# Side-chain replacements in a minibinder against a DUF4145 domain-containing protein

The binder covered a mostly helical surface near the N-terminus of its target, a DUF4145 domain-containing protein. Aliphatic and aromatic side chains ran along this surface, interspersed with charged residues and a short connecting loop. All structures and binding outcomes described here were computed, and none came from an experiment.

Target sequence: MENRILNELEKIQKEISIYERKGLDSSSLKIFIKNFKEFIKLNEDIFNELKPIPFEEKLLIIEKFLEDKKAFPTIGSVIEFANNKLDLGFKDQKESRKVTISRIIGRIKSKPELKDKLKKAVLEIRNEKVHTIKSSKTKKEVISAETFSKWADIIKNI

The starting design was a helical minibinder of 73 residues: SALFSRLRSFLEQTLFFAGRPVRDKPPFFEILDAMERFLGNLRGFSDNFTPREVREVEELVDLNREVRRVASN

Each variant was made from the working design, meaning the best design up to that point, and was compared with it. Replacements always refer to the binder.

## 1. F38I

F38I was predicted to be strongly unfavorable for binding. In the binder's second helix, F38 had rested against target I16, L24, S26, S28 and L29, in and around the loop. The variant could not be placed reliably on the target, so its contacts were unknown. Plausibly, a shorter, β-branched side chain could not cover the patch that the flat ring had spanned. F38 stayed.

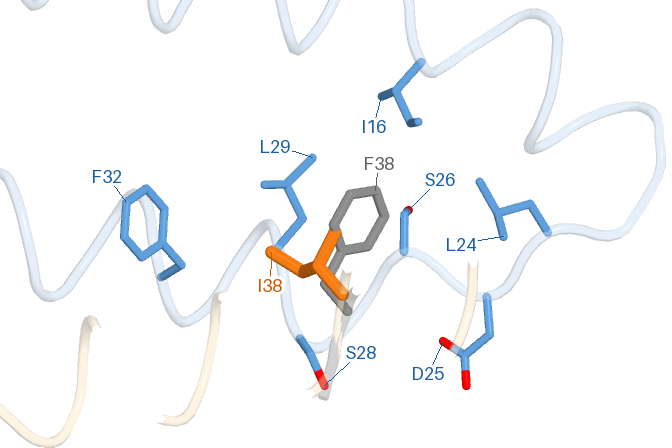
F38I laid onto the earlier design's pose, with the old side chain gray, the new one orange and target residues, including I16, L24 and L29, blue. Throughout, dashed lines are the polar contacts of just the one model drawn; the text goes by what most predictions agree on, which may be fewer bonds.

## 2. R20Y and F38W

Introduced together, R20Y and F38W compromised the predicted affinity. In the binder's loop, Y20 still touched target I46 and reached A145 and F148, but the arginine's salt bridge to target E49 was gone. W38 hydrogen-bonded to target S26 while losing target L24. Either the missing charge or the bulkier ring could have been responsible, and neither replacement was kept.

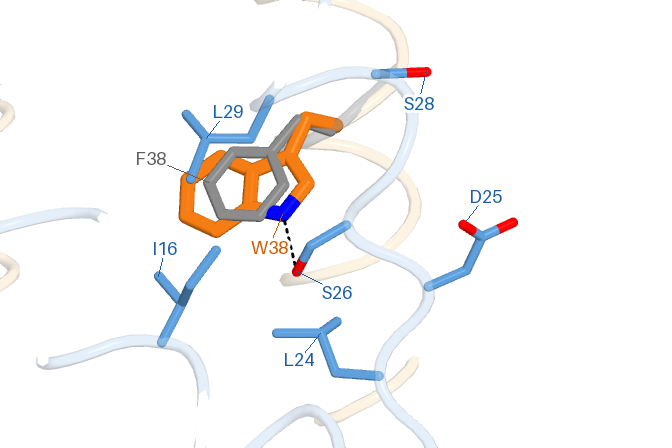
F38W near target I16, L24, S26 and L29, with the old binder laid onto the new pose.

## 3. P27L

The P27L variant's affinity was estimated to be far higher than that of the working design. Proline, early in the second helix, had made no persistent contact, whereas leucine lay against target N35, E38 and F39. Binder A2 and D24 also picked up target E15 and L42, respectively. Leucine probably helped by burying more nonpolar surface beside target F39. P27L was carried forward.

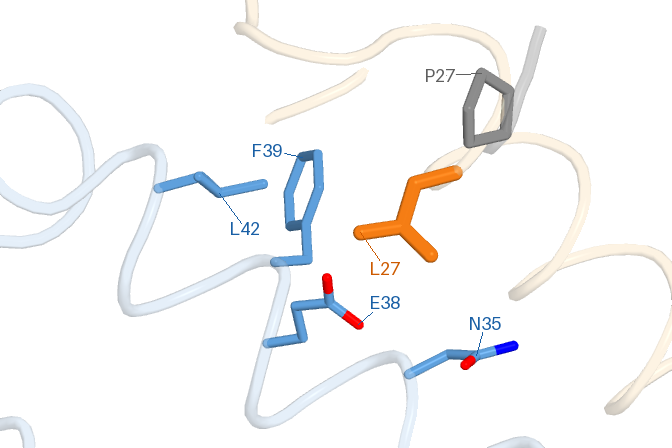
P27L near target N35, E38, F39 and L42, with the old binder laid onto the new pose.

## 4. A34Q

Compared with the working design, the binder carrying A34Q showed essentially no change in predicted affinity. In the middle of the second helix, glutamine touched target I31 and F32 just as alanine had, so its extra length found no new partner in this model. The working design kept A34.

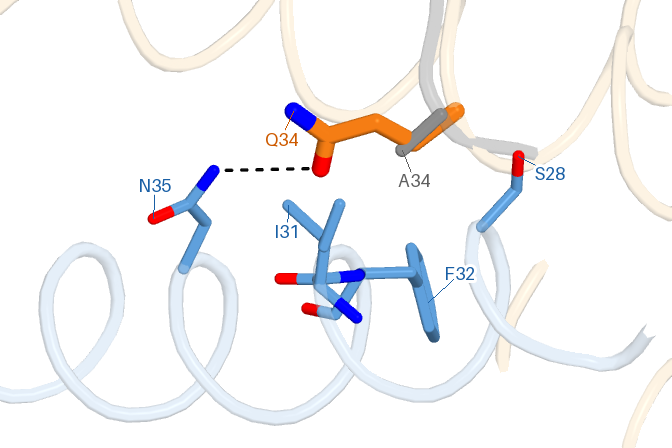
A34Q beside target S28, I31, F32 and N35.

## 5. F16W

F16W was computed to be neutral for binding. The larger ring, in the first helix, extended the contact from target L50 to I46 and E49 as well. Meanwhile, binder A2 lost target E15 and binder F10 lost target F32. The broader local footprint brought no evident net benefit, and F16 remained.

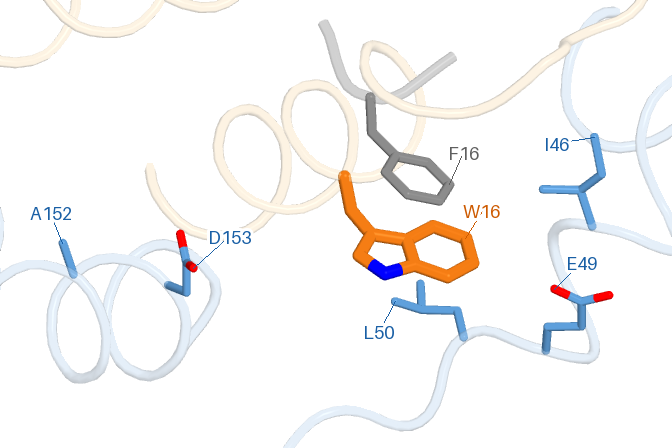
F16W with target I46, E49 and L50.

## 6. E59T

With E59T in the binder, the modelled affinity was conserved. Neither glutamate nor threonine made a lasting contact with the target from this position in the third helix, which probably explained why losing the charge mattered so little. The replacement was not adopted.

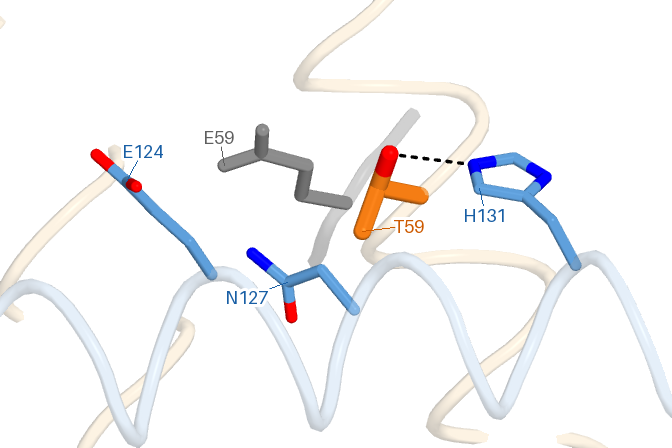
E59T with target E124, N127 and H131.

## 7. F28N and M35I

The affinity of the variant with F28N and M35I was estimated to be lower than that of the working design. Both second-helix positions kept their partners, target F39 for N28 and target F32 for I35, so the pairings alone did not explain the loss. A small amide may have covered target F39 less well than a ring, or isoleucine may have fitted less comfortably than flexible methionine. Both were set aside.

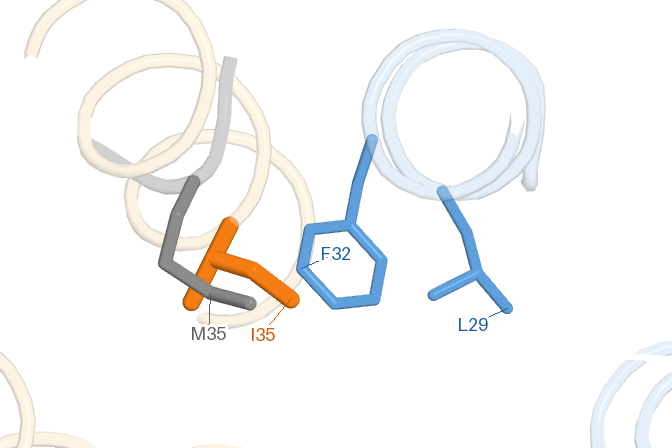
M35I beside target L29 and F32.

## 8. F17L

Relative to the working design, the F17L binder showed no appreciable change in computed affinity. F17, in the first helix, had touched target F39, I46 and F47, of which leucine retained only F47. Binder R20 also lost target I46. A smaller hydrophobic residue seemed adequate despite the reduced contact, but it offered no advantage and F17 stayed.

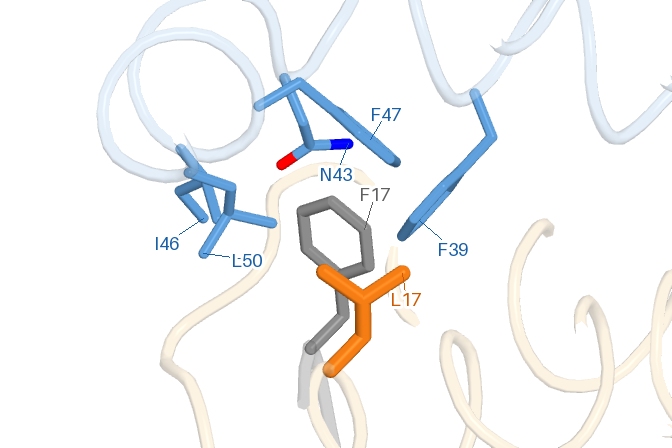
F17L among target F39, N43, I46, F47 and L50.

## 9. R52H

R52H was predicted to be neutral for binding. This third-helix position had no stable contact with the target as either arginine or histidine, so there was apparently little to gain or lose. The working design was unchanged.

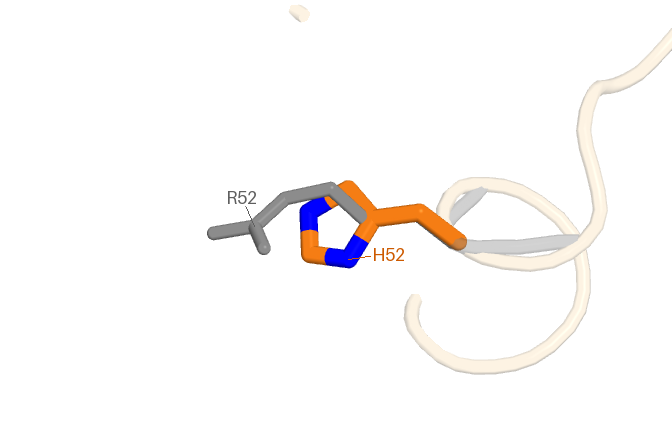
R52H with the old binder laid onto the new pose and no target residue close enough to draw.

## 10. Q13V and A34Q

Introduced as a pair, Q13V and A34Q improved the predicted affinity. In the first helix, Q13 had only grazed target I5, F36 and F47, while valine settled against target F36, F47 and L50, a nonpolar group well suited to it. Q34 kept target I31 and F32 and now hydrogen-bonded to target N35 and the backbone of F32. Binder L3 and L7 also gained contact with target I12.

Since A34Q alone had been neutral in variant 4, the gain probably depended on valine, either by itself or in cooperation with Q34. Both replacements entered the working design.

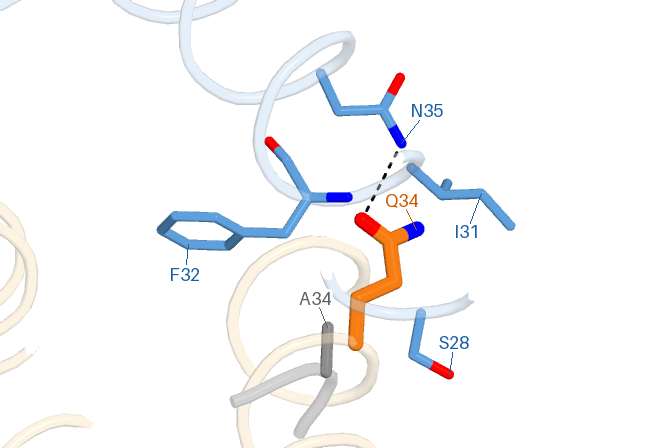
A34Q in the paired variant, with target S28, I31, F32 and N35.

## 11. R23K and F45P

The variant carrying R23K and F45P had a lower estimated affinity than the working design. In the binder's loop, K23 kept the backbone hydrogen bond to target N43 but lost arginine's salt bridge to target D45 and its hydrogen bond to the backbone of target L42. P45 gave up the ring's contacts with target Y19, K22, G23 and L24, and proline may also have disturbed the second helix. The two effects could not be separated, and both replacements were dropped.

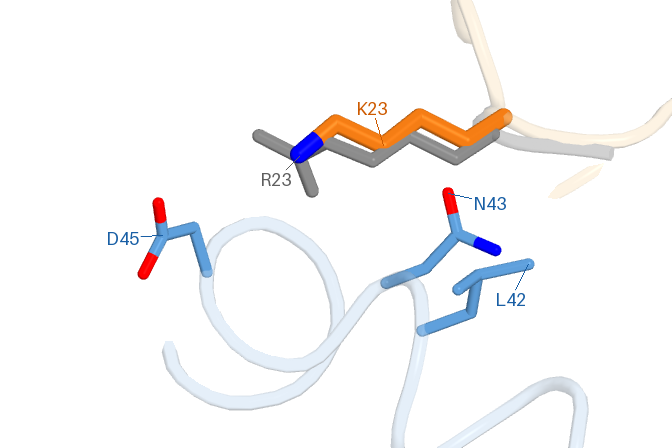
R23K beside target L42, N43 and D45.

## 12. R23A and F38S

Against the working design, the binder with R23A and F38S showed a loss of predicted affinity. Like lysine, A23 preserved the backbone hydrogen bond to target N43 but not arginine's other polar links. S38 touched target L29 and hydrogen-bonded to its backbone, yet no longer reached target I16, L24 or S26. The lost salt bridge, the lost ring or both could have accounted for the result. R23 and F38 remained.

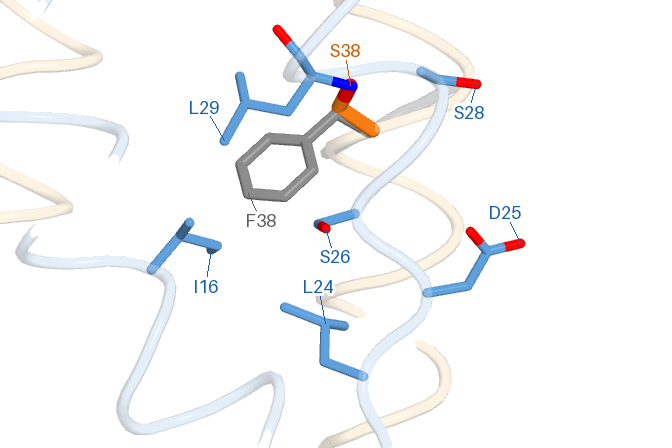
F38S among target I16, L24, S26 and L29.

## 13. F17N

F17N was modelled as unfavorable for binding. By this stage F17 was nestled among target F36, F39, I40, N43, I46 and F47, and asparagine held only the last two. Binder V13 and T14 also lost target F36. Leucine, similar in size to asparagine, had been tolerated in an earlier working design, which suggested that nonpolar character mattered more here than aromaticity. F17 was retained.

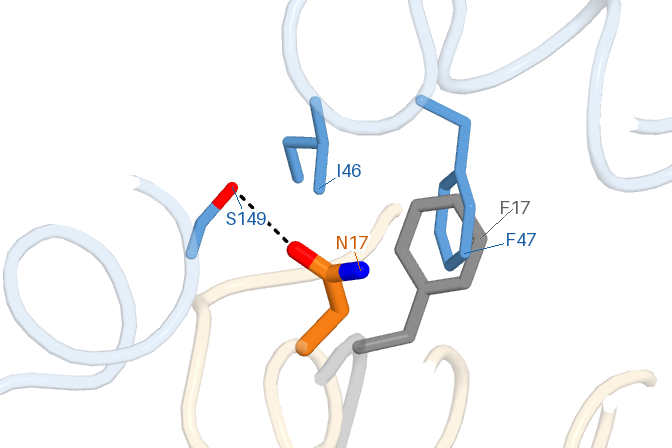
F17N near target I46, F47 and S149, with the old binder laid onto the new pose.

## 14. I31S

Placed in the binder, I31S compromised the computed affinity. From the second helix, isoleucine had reached target F32, N35, F36 and F39, whereas serine touched only F32. A small hydroxyl side chain was presumably a poor filler for the space between these aromatic rings. The isoleucine stayed.

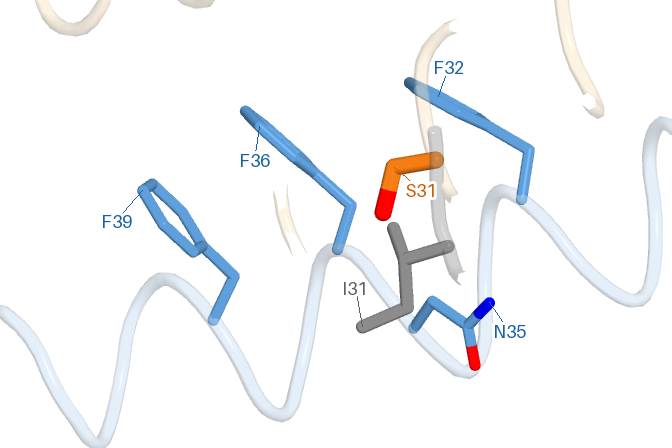
I31S facing target F32, N35, F36 and F39.

## 15. S1D

The S1D variant's affinity was estimated to be close to that of the working design. Serine at the binder's N-terminus had no consistent partner, and aspartate merely brushed target Y19. The added charge formed no salt bridge, and S1D was not carried forward.

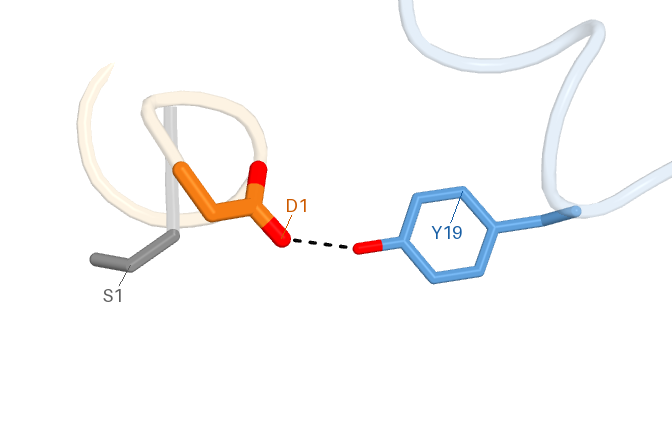
S1D near target Y19, with the old binder laid onto the new pose.

## 16. F45D and R52A

In comparison with the working design, the binder carrying F45D and R52A lost predicted affinity. F45 had covered target Y19, K22, G23 and L24, but aspartate made only glancing contact with L24. Binder position 52 stayed off the interface and had already tolerated histidine, so losing the ring was the likelier cause, although no variant isolated it. Neither replacement was kept.

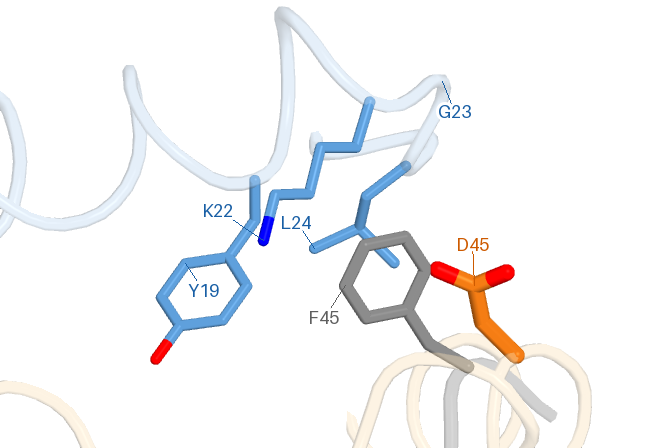
F45D beside target Y19, K22, G23 and L24.

## 17. A2N

A2N was neutral for binding in the prediction. At the start of the first helix, alanine and asparagine alike only skimmed target E15, and the amide added no hydrogen bond to the target. A2 remained.

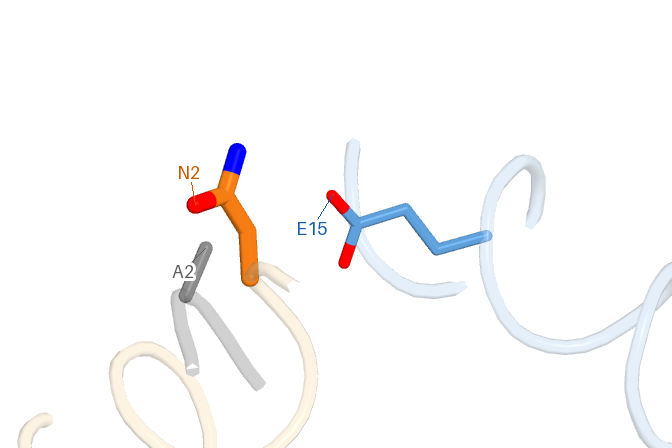
A2N beside target E15.

## 18. R6Y

Introduced into the binder, R6Y gave an improved predicted affinity. R6, in the first helix, had formed salt bridges with target E8 and E15, but it also sat close to the positive charge of target K11. Tyrosine lay against target E8, K11 and I12. In addition, binder S9 gained a hydrogen bond to target E8, and binder A2 settled onto target E15. Relief of the repulsion and these new contacts may together have outweighed the lost salt bridges. R6Y was kept.

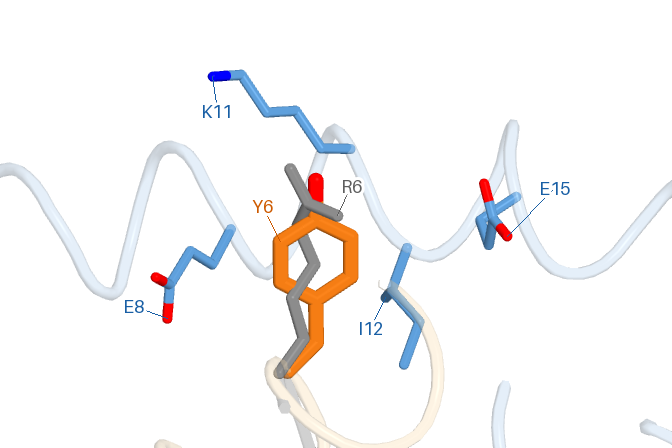
R6Y among target E8, K11, I12 and E15.

## The final design and what the target favored

The best design carried R6Y, Q13V, P27L and A34Q. It was predicted to bind far better than the start, and its interface was modelled with confidence.

Final sequence: SALFSYLRSFLEVTLFFAGRPVRDKPLFFEILDQMERFLGNLRGFSDNFTPREVREVEELVDLNREVRRVASN

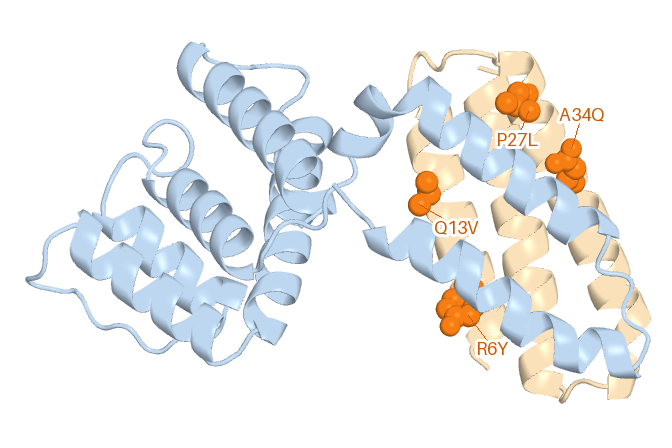
The whole final complex, with the target pale blue, the binder pale orange and the side chains that differ from the start as orange spheres.

The predictions favored a continuous nonpolar face built from the binder's first two helices. Binder F10, V13, F17, L27 and I31 met the target's aromatic patch of F32, F36, F39 and F47. Single replacements gave the clearest support to leucine at binder position 27, isoleucine at 31 and a hydrophobic residue at 17. Where the target mixed opposite charges, tyrosine was preferred to arginine at binder position 6.

Around target L24, the models favored keeping phenylalanine at binder positions 38 and 45. Polar links came from binder R20 and R23, paired with target E49 and D45, and from binder Q34, bonded to target N35. Of these five positions, only 38 was shown to matter by a single replacement.

The changes tried at binder positions 1, 2, 16, 52 and 59 offered no predicted gain. What the predictions argued against was isoleucine in place of the ring at 38, small polar side chains at 17 and 31, and, less certainly, proline or aspartate at 45.